Designing a small helical binder for an F5/8 type C domain

How does a set of helices grip a surface made mostly of loops? This site, on an F5/8 type C domain-containing protein from Panheteroptera, mixes exposed aromatic rings with charged side chains and a glycine-rich stretch of open backbone. A binder has to cover the greasy parts without burying polar groups that have no partner.

Target: MDLINNISVSSVLNRDSKTFGKKNIIDGSSDTCWHSAEGTPQWVKFSFKEDVTIKGFEIQFQGGFAGKQCTFKNHTAHNEEEQFYSEDINGVQKFLLTKPMAGNIFSFHFETSTDFFGRIVIYGVKFLFDDS

Starting binder, 78 residues: SKEMKEAFKEYLRKLLEFANESKGPGRKIVIEAMIPYIEYNLKRAGKEELLEEVVKELENIEDDDEFIESIAKKVFGL

Predicted starting complex, target first:
Amino acid sequence: MDLINNISVSSVLNRDSKTFGKKNIIDGSSDTCWHSAEGTPQWVKFSFKEDVTIKGFEIQFQGGFAGKQCTFKNHTAHNEEEQFYSEDINGVQKFLLTKPMAGNIFSFHFETSTDFFGRIVIYGVKFLFDDS
Amino acid sequence: SKEMKEAFKEYLRKLLEFANESKGPGRKIVIEAMIPYIEYNLKRAGKEELLEEVVKELENIEDDDEFIESIAKKVFGL
């Protein structure tokens, strides 16, 4: 079952959503990506069809265009957020939250990027759910 | 300055290394994303007319070190 209701992003390179748009973040393909425009910060926002409990996530960036100082934010409850720091690599990176977050609207904020112009390139995001 | 030239070359080398290890469309993404960085540096050097040559060189990189030296020469001279 696809739990995600909607995705929005801060920007898309050259406004070319067909090639670099938000849908590429969850399509399960490492051959497609979201590519932001220039500038910081960049963000990705997810809404879920129902409340979920997230304990972590996996992100694959394109090396050279990775988030550096990043924040994961829960919009559903009391401005819950947690900073995390990504490595500048091509591989999938796994992050565990210090405390699971429950809600239905969450966002990643890439406050800085390893790219000189603040661009972010993401091949995929996968959430790790706490459904105990 | 000499320090700026070396920082410029090191940044391009890092990007080329990422392009070389990338599978699928990643190489093209990285190579094309280098263009605005090179353009920025050419503009600061008053040499933006050289961008068209740079784009053609990007399309056919045979040796990374030779490419990096060629671009650095365009931006910094010598």

All structures and outcomes here come from computation, and none is measured. Each round edits the incumbent, the best design so far, and is compared with it. Edited positions always belong to the binder.

What does I29L do in helix 2, where isoleucine rests against target V121 and Y123? Affinity is expected to stay about the same, so the edit is dropped. Leucine keeps V121 and trades Y123 for H35, suggesting that either aliphatic shape fits.

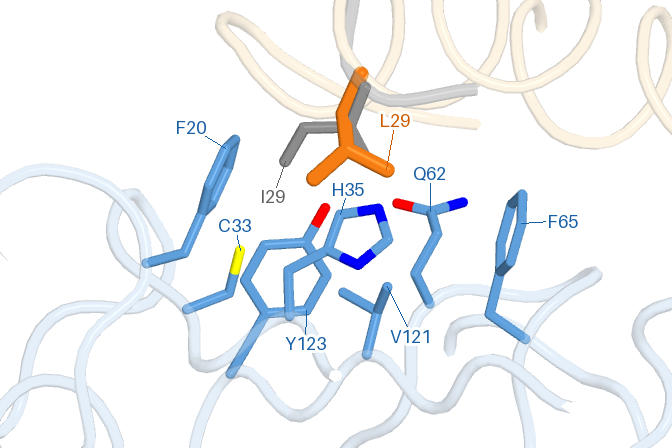
I29L beside target H35, V121 and Y123, with the old side chain gray, the new one orange and target residues blue. Only one of the repeated predictions is pictured each time, with dashes for its possible hydrogen bonds; a bond that most other predictions lack is treated as absent in the text.

How does P25I+I68V fare, when P25 in helix 2 meets target D31 and I68 in helix 4 makes no lasting contact? The pair is expected to enhance affinity and becomes the incumbent. I25 lies against target F20, and binder I29 gains target H35 and F65, while V68 stays out of the interface. Better hydrophobic cover may outweigh a few contacts lost elsewhere, though neither edit is tested alone.

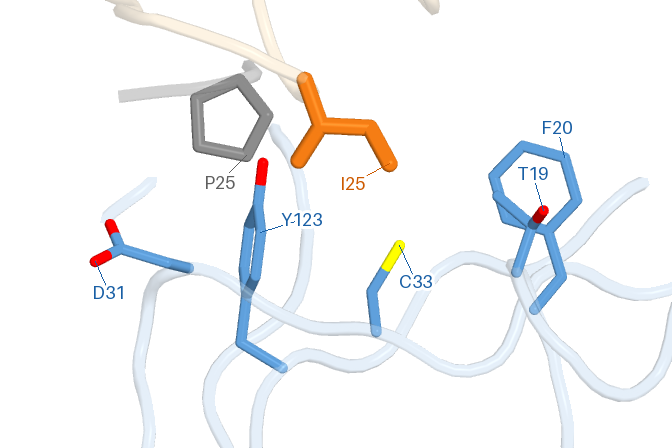
P25I near target F20 and D31.

What follows from F18Q+I25M+G26F+A33W? F18 in helix 1 covers target G63, G64 and D88, I25 meets F20, G26 grazes Q62 and Y123, and A33 touches F65. A large reduction in affinity is expected. Q18 adds hydrogen bonds and both new rings find partners, but M25 and I29 lose target F20, and I29 also loses H35 and F65. The added bulk may crowd out the existing fit.

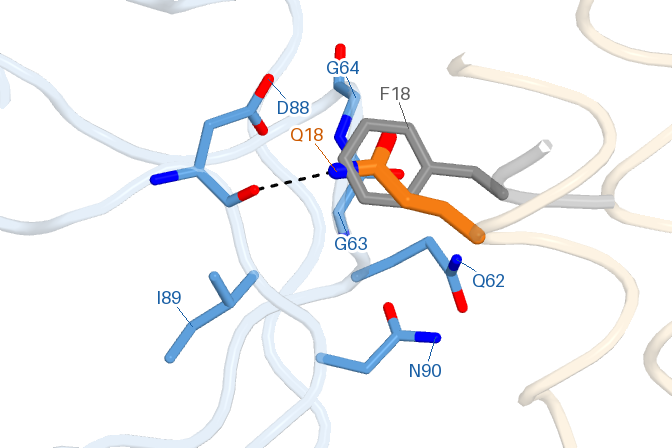
F18Q among target G63, G64, D88 and N90.

What about Y40P, replacing a helix 2 ring that leans on target F116? This single edit is expected to reduce affinity sharply. Proline holds no contact with the target. The lost ring pairing probably matters, and proline may also disturb the helix.

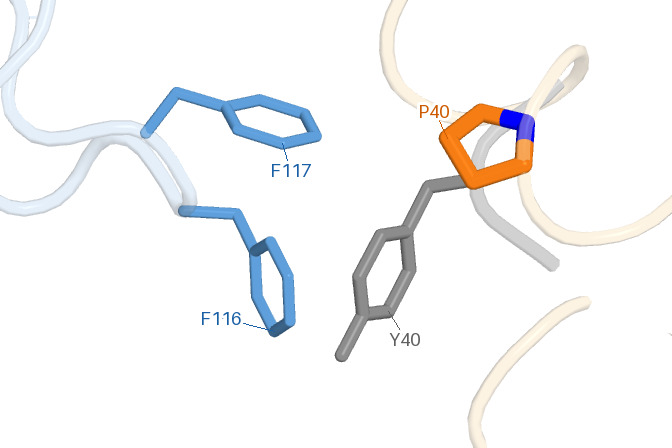
Y40P beside target F116 and F117.

Where does E21Y+I25M+I29W+V30S lead? E21 hydrogen-bonds to target N90, I25 meets F20, V30 touches Q62, and I29 sits among F20, H35, F65 and V121. Expected affinity falls steeply. W29 keeps those partners and hydrogen-bonds to H35, and S30 bonds to Q62, but Y21 only brushes N90 and M25 again loses F20. The new polar links apparently cannot offset the losses.

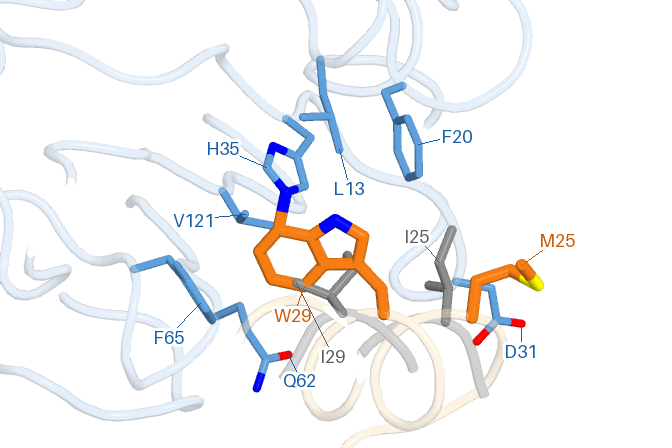
I29W and I25M near target F20, H35, F65 and V121.

How does F18K+I25G+I29F+E39K compare? F18 covers the target glycines and D88, I25 and I29 share the patch around F20, and E39 has no regular partner. The set is expected to reduce affinity greatly. K18 bonds to the backbone of target D88 but leaves G64, G25 loses F20, F29 loses F65, and K39 stays unengaged. Thinner hydrophobic cover is a plausible cause.

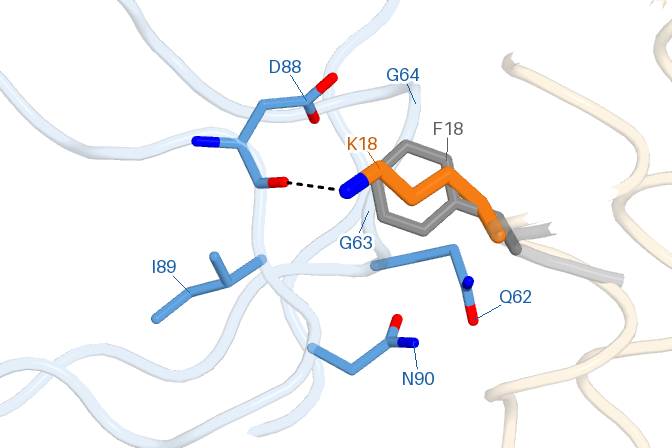
F18K near target G63, G64 and D88.

What happens with L15I+Y40N, where L15 in helix 1 skims target G64 and Y40 rests on F116? Much lower affinity is expected. I15 reaches target G64 and F65, but N40 loses F116 and the binder settles differently, taking I25 and I29 off F20. Losing the ring at 40 may again contribute.

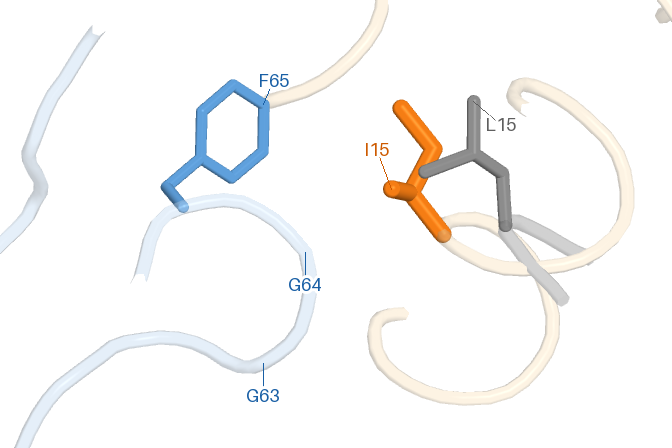
L15I beside target G63, G64 and F65.

What does M34I do at a helix 2 position with no lasting target contact? It is expected to enhance affinity and is carried forward. I34 also stays off the target, and the only new contact joins binder F18 to target I89. The contacts do not clearly explain the gain, which may come from packing within the binder.

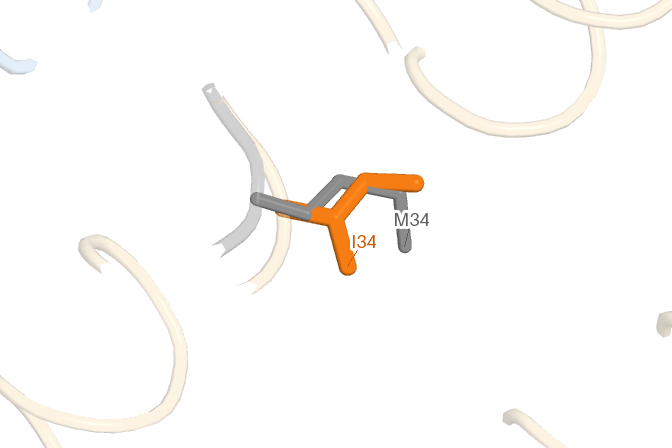
M34I, with no target residue close enough to be drawn.

And Y11H+P36N? Y11 in helix 1 rests on target F116 and hydrogen-bonds to its backbone, while P36 in helix 2 touches F117. Little change in affinity is expected, and the incumbent stays. Both new residues make only glancing contact, but binder Y40 gains target F117 and K14 presses against D88, perhaps compensating.

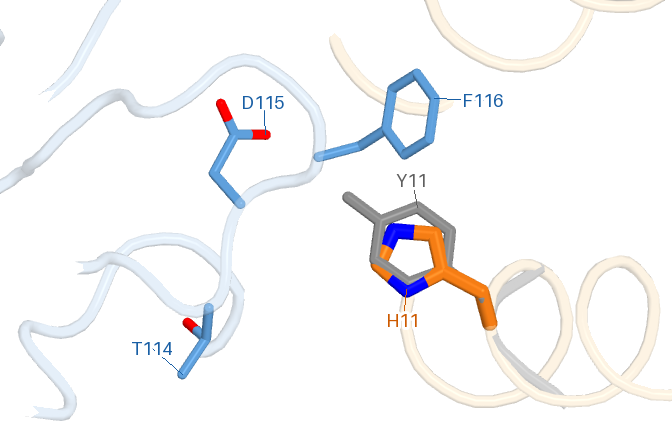
Y11H near target T114, D115 and F116.

What comes of Y11P+F18H+V30T+P36L? Y11 holds target F116, F18 covers G63, G64, D88 and I89, V30 meets Q62, and P36 meets F117. The combination is expected to reduce affinity. H18 hydrogen-bonds to target D88 and the G64 backbone, T30 bonds to Q62, and L36 keeps F117. P11 loses F116 and may distort helix 1, making it a suspect among the four.

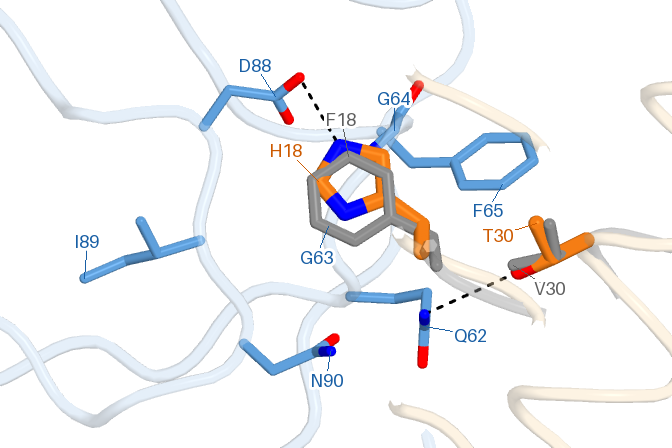
F18H and V30T near target Q62, G64 and D88.

How does F18W+S22H play out, given that F18 lies over the target glycines and S22, in a binder loop, hydrogen-bonds to target Q62 and N90? It is expected to reduce affinity heavily. W18 leaves G64, and H22 gives up Q62 while reaching target S30 and Y123. The binder moves, breaking the Y11 hydrogen bond and the salt bridge from K14 to target D88. Two larger side chains may be too much for this corner.

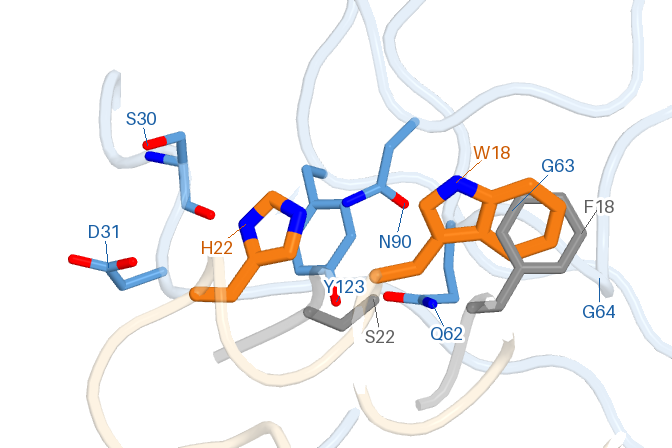
F18W and S22H near target S30, Q62, N90 and Y123.

What is the effect of F18N+S22T+I29V+Y40I? These residues meet, in order, the target's glycine stretch, Q62 and N90, the F20 and F65 patch, and F116. Expected affinity drops a long way. N18 retains only G63, T22 loses both hydrogen bonds, V29 loses F65, and I40 just skims F116 and F117. The damage is probably shared.

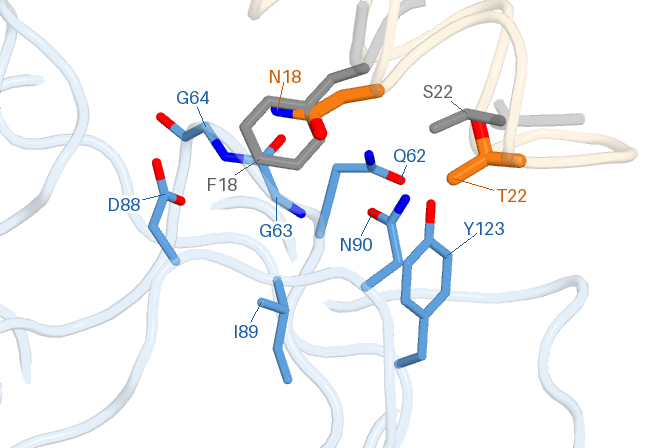
F18N and S22T near target Q62, G63 and N90.

What does P36V do where proline touches target F117? It is expected to leave affinity essentially unchanged and is not kept. Valine preserves the contact, so this spot seems not to require proline.

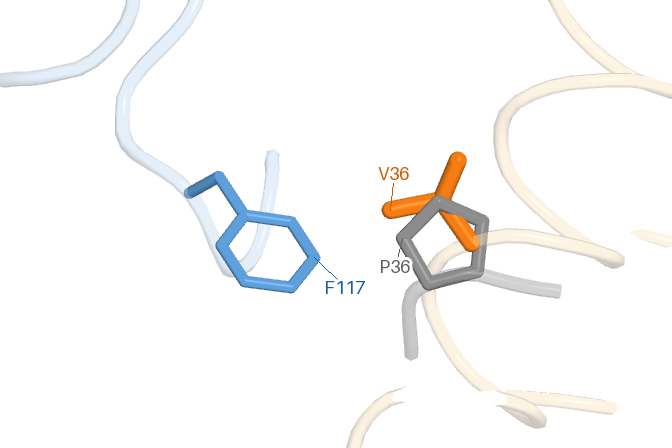
P36V beside target F117.

How about Y11F+V30I, with Y11 bonded to the backbone of target F116 and V30 against Q62? These edits are expected to reduce affinity severely. F11 still touches F116 but lacks the hydroxyl for that bond, and I30 extends to target F65. Since Y11H+P36N loses the same bond without a predicted penalty, crowding at 30 may contribute, but the contacts do not settle it.

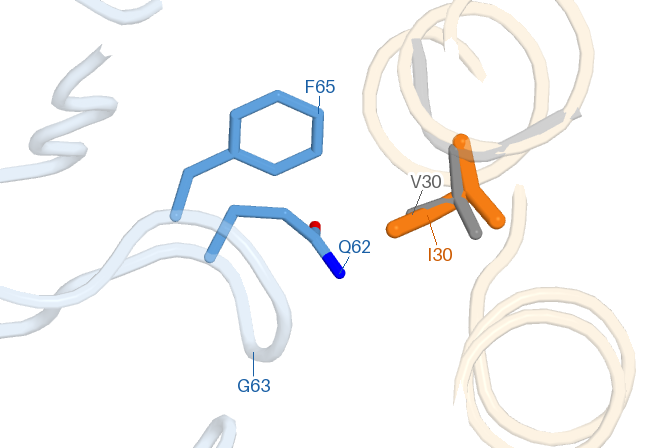
V30I near target Q62, G63 and F65.

What results from F18H+A33G+P36D+V54A? F18 covers target G63, G64, D88 and I89, A33 touches F65, P36 touches F117, and V54 in helix 3 has no regular target partner. Affinity is expected to be enhanced, and all four edits join the incumbent. H18 hydrogen-bonds to D88 and the G64 backbone, while D36 keeps F117 and forms a salt bridge with target R119. G33 makes only faint contact and A54 none that lasts. The new polar pairings may outweigh the links lost from binder K14 and E21, though H18 also appears in an earlier losing set and cannot take the credit alone.

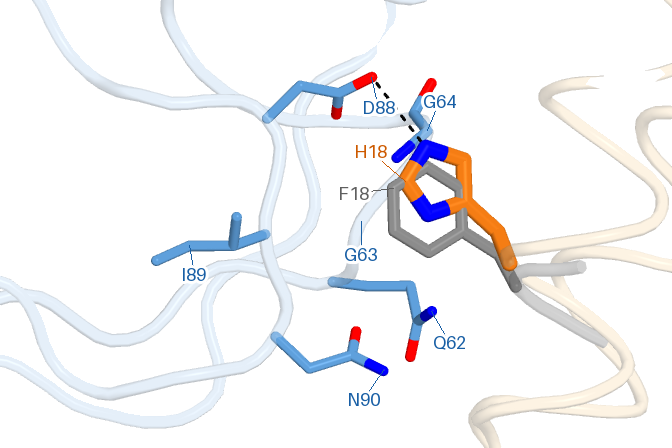
F18H beside target G63, G64 and D88.

What does K14V+Y40H bring, when K14 now only grazes target D88 and Y40 contacts F116 and F117? Expected affinity holds roughly level, and the incumbent stands. V14 remains marginal, and H40 keeps both phenylalanines, suggesting that another flat ring can serve here.

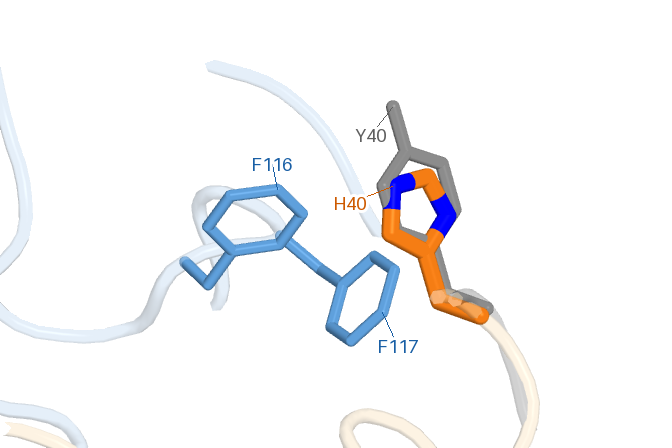
Y40H beside target F116 and F117.

The best design overall carries F18H+P25I+A33G+M34I+P36D+V54A+I68V. It is expected to have much higher affinity than the start, and its interface is predicted with confidence.

Final binder: SKEMKEAFKEYLRKLLEHANESKGIGRKIVIEGIIDYIEYNLKRAGKEELLEEAVKELENIEDDDEFVESIAKKVFGL

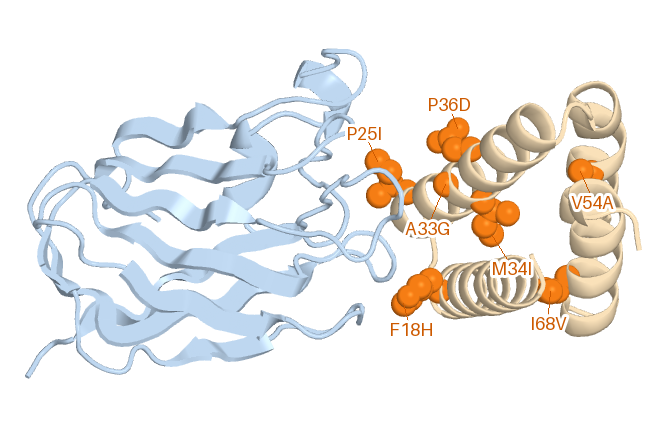
The final complex, with the target pale blue, the binder pale orange and side chains that differ from the start as orange spheres.

The predictions favor covering two hydrophobic patches on this target. Around target F20, H35, F65 and V121, they favor isoleucine at binder 25 and a medium aliphatic side chain at 29. At target F116 and F117, they favor a ring at binder 40, tyrosine or histidine, supported by Y11 and Y37. Isoleucine at 34 helps without a direct contact.

For the polar parts, the favored design places histidine at binder 18 against the target glycines and D88, serine at 22 for Q62 and N90, and valine at 30 beside Q62. Position 36 tolerates several residues, with aspartate offering a partner for target R119.

The predictions disfavor proline at 40 most directly. Evidence from combined edits also warns against other non-aromatic residues there, proline at 11, methionine or glycine at 25, replacing S22 or V30, and bulky additions at 18, 26, 29 and 33. Extra hydrogen bonds do not appear to repay the loss of a close hydrophobic fit.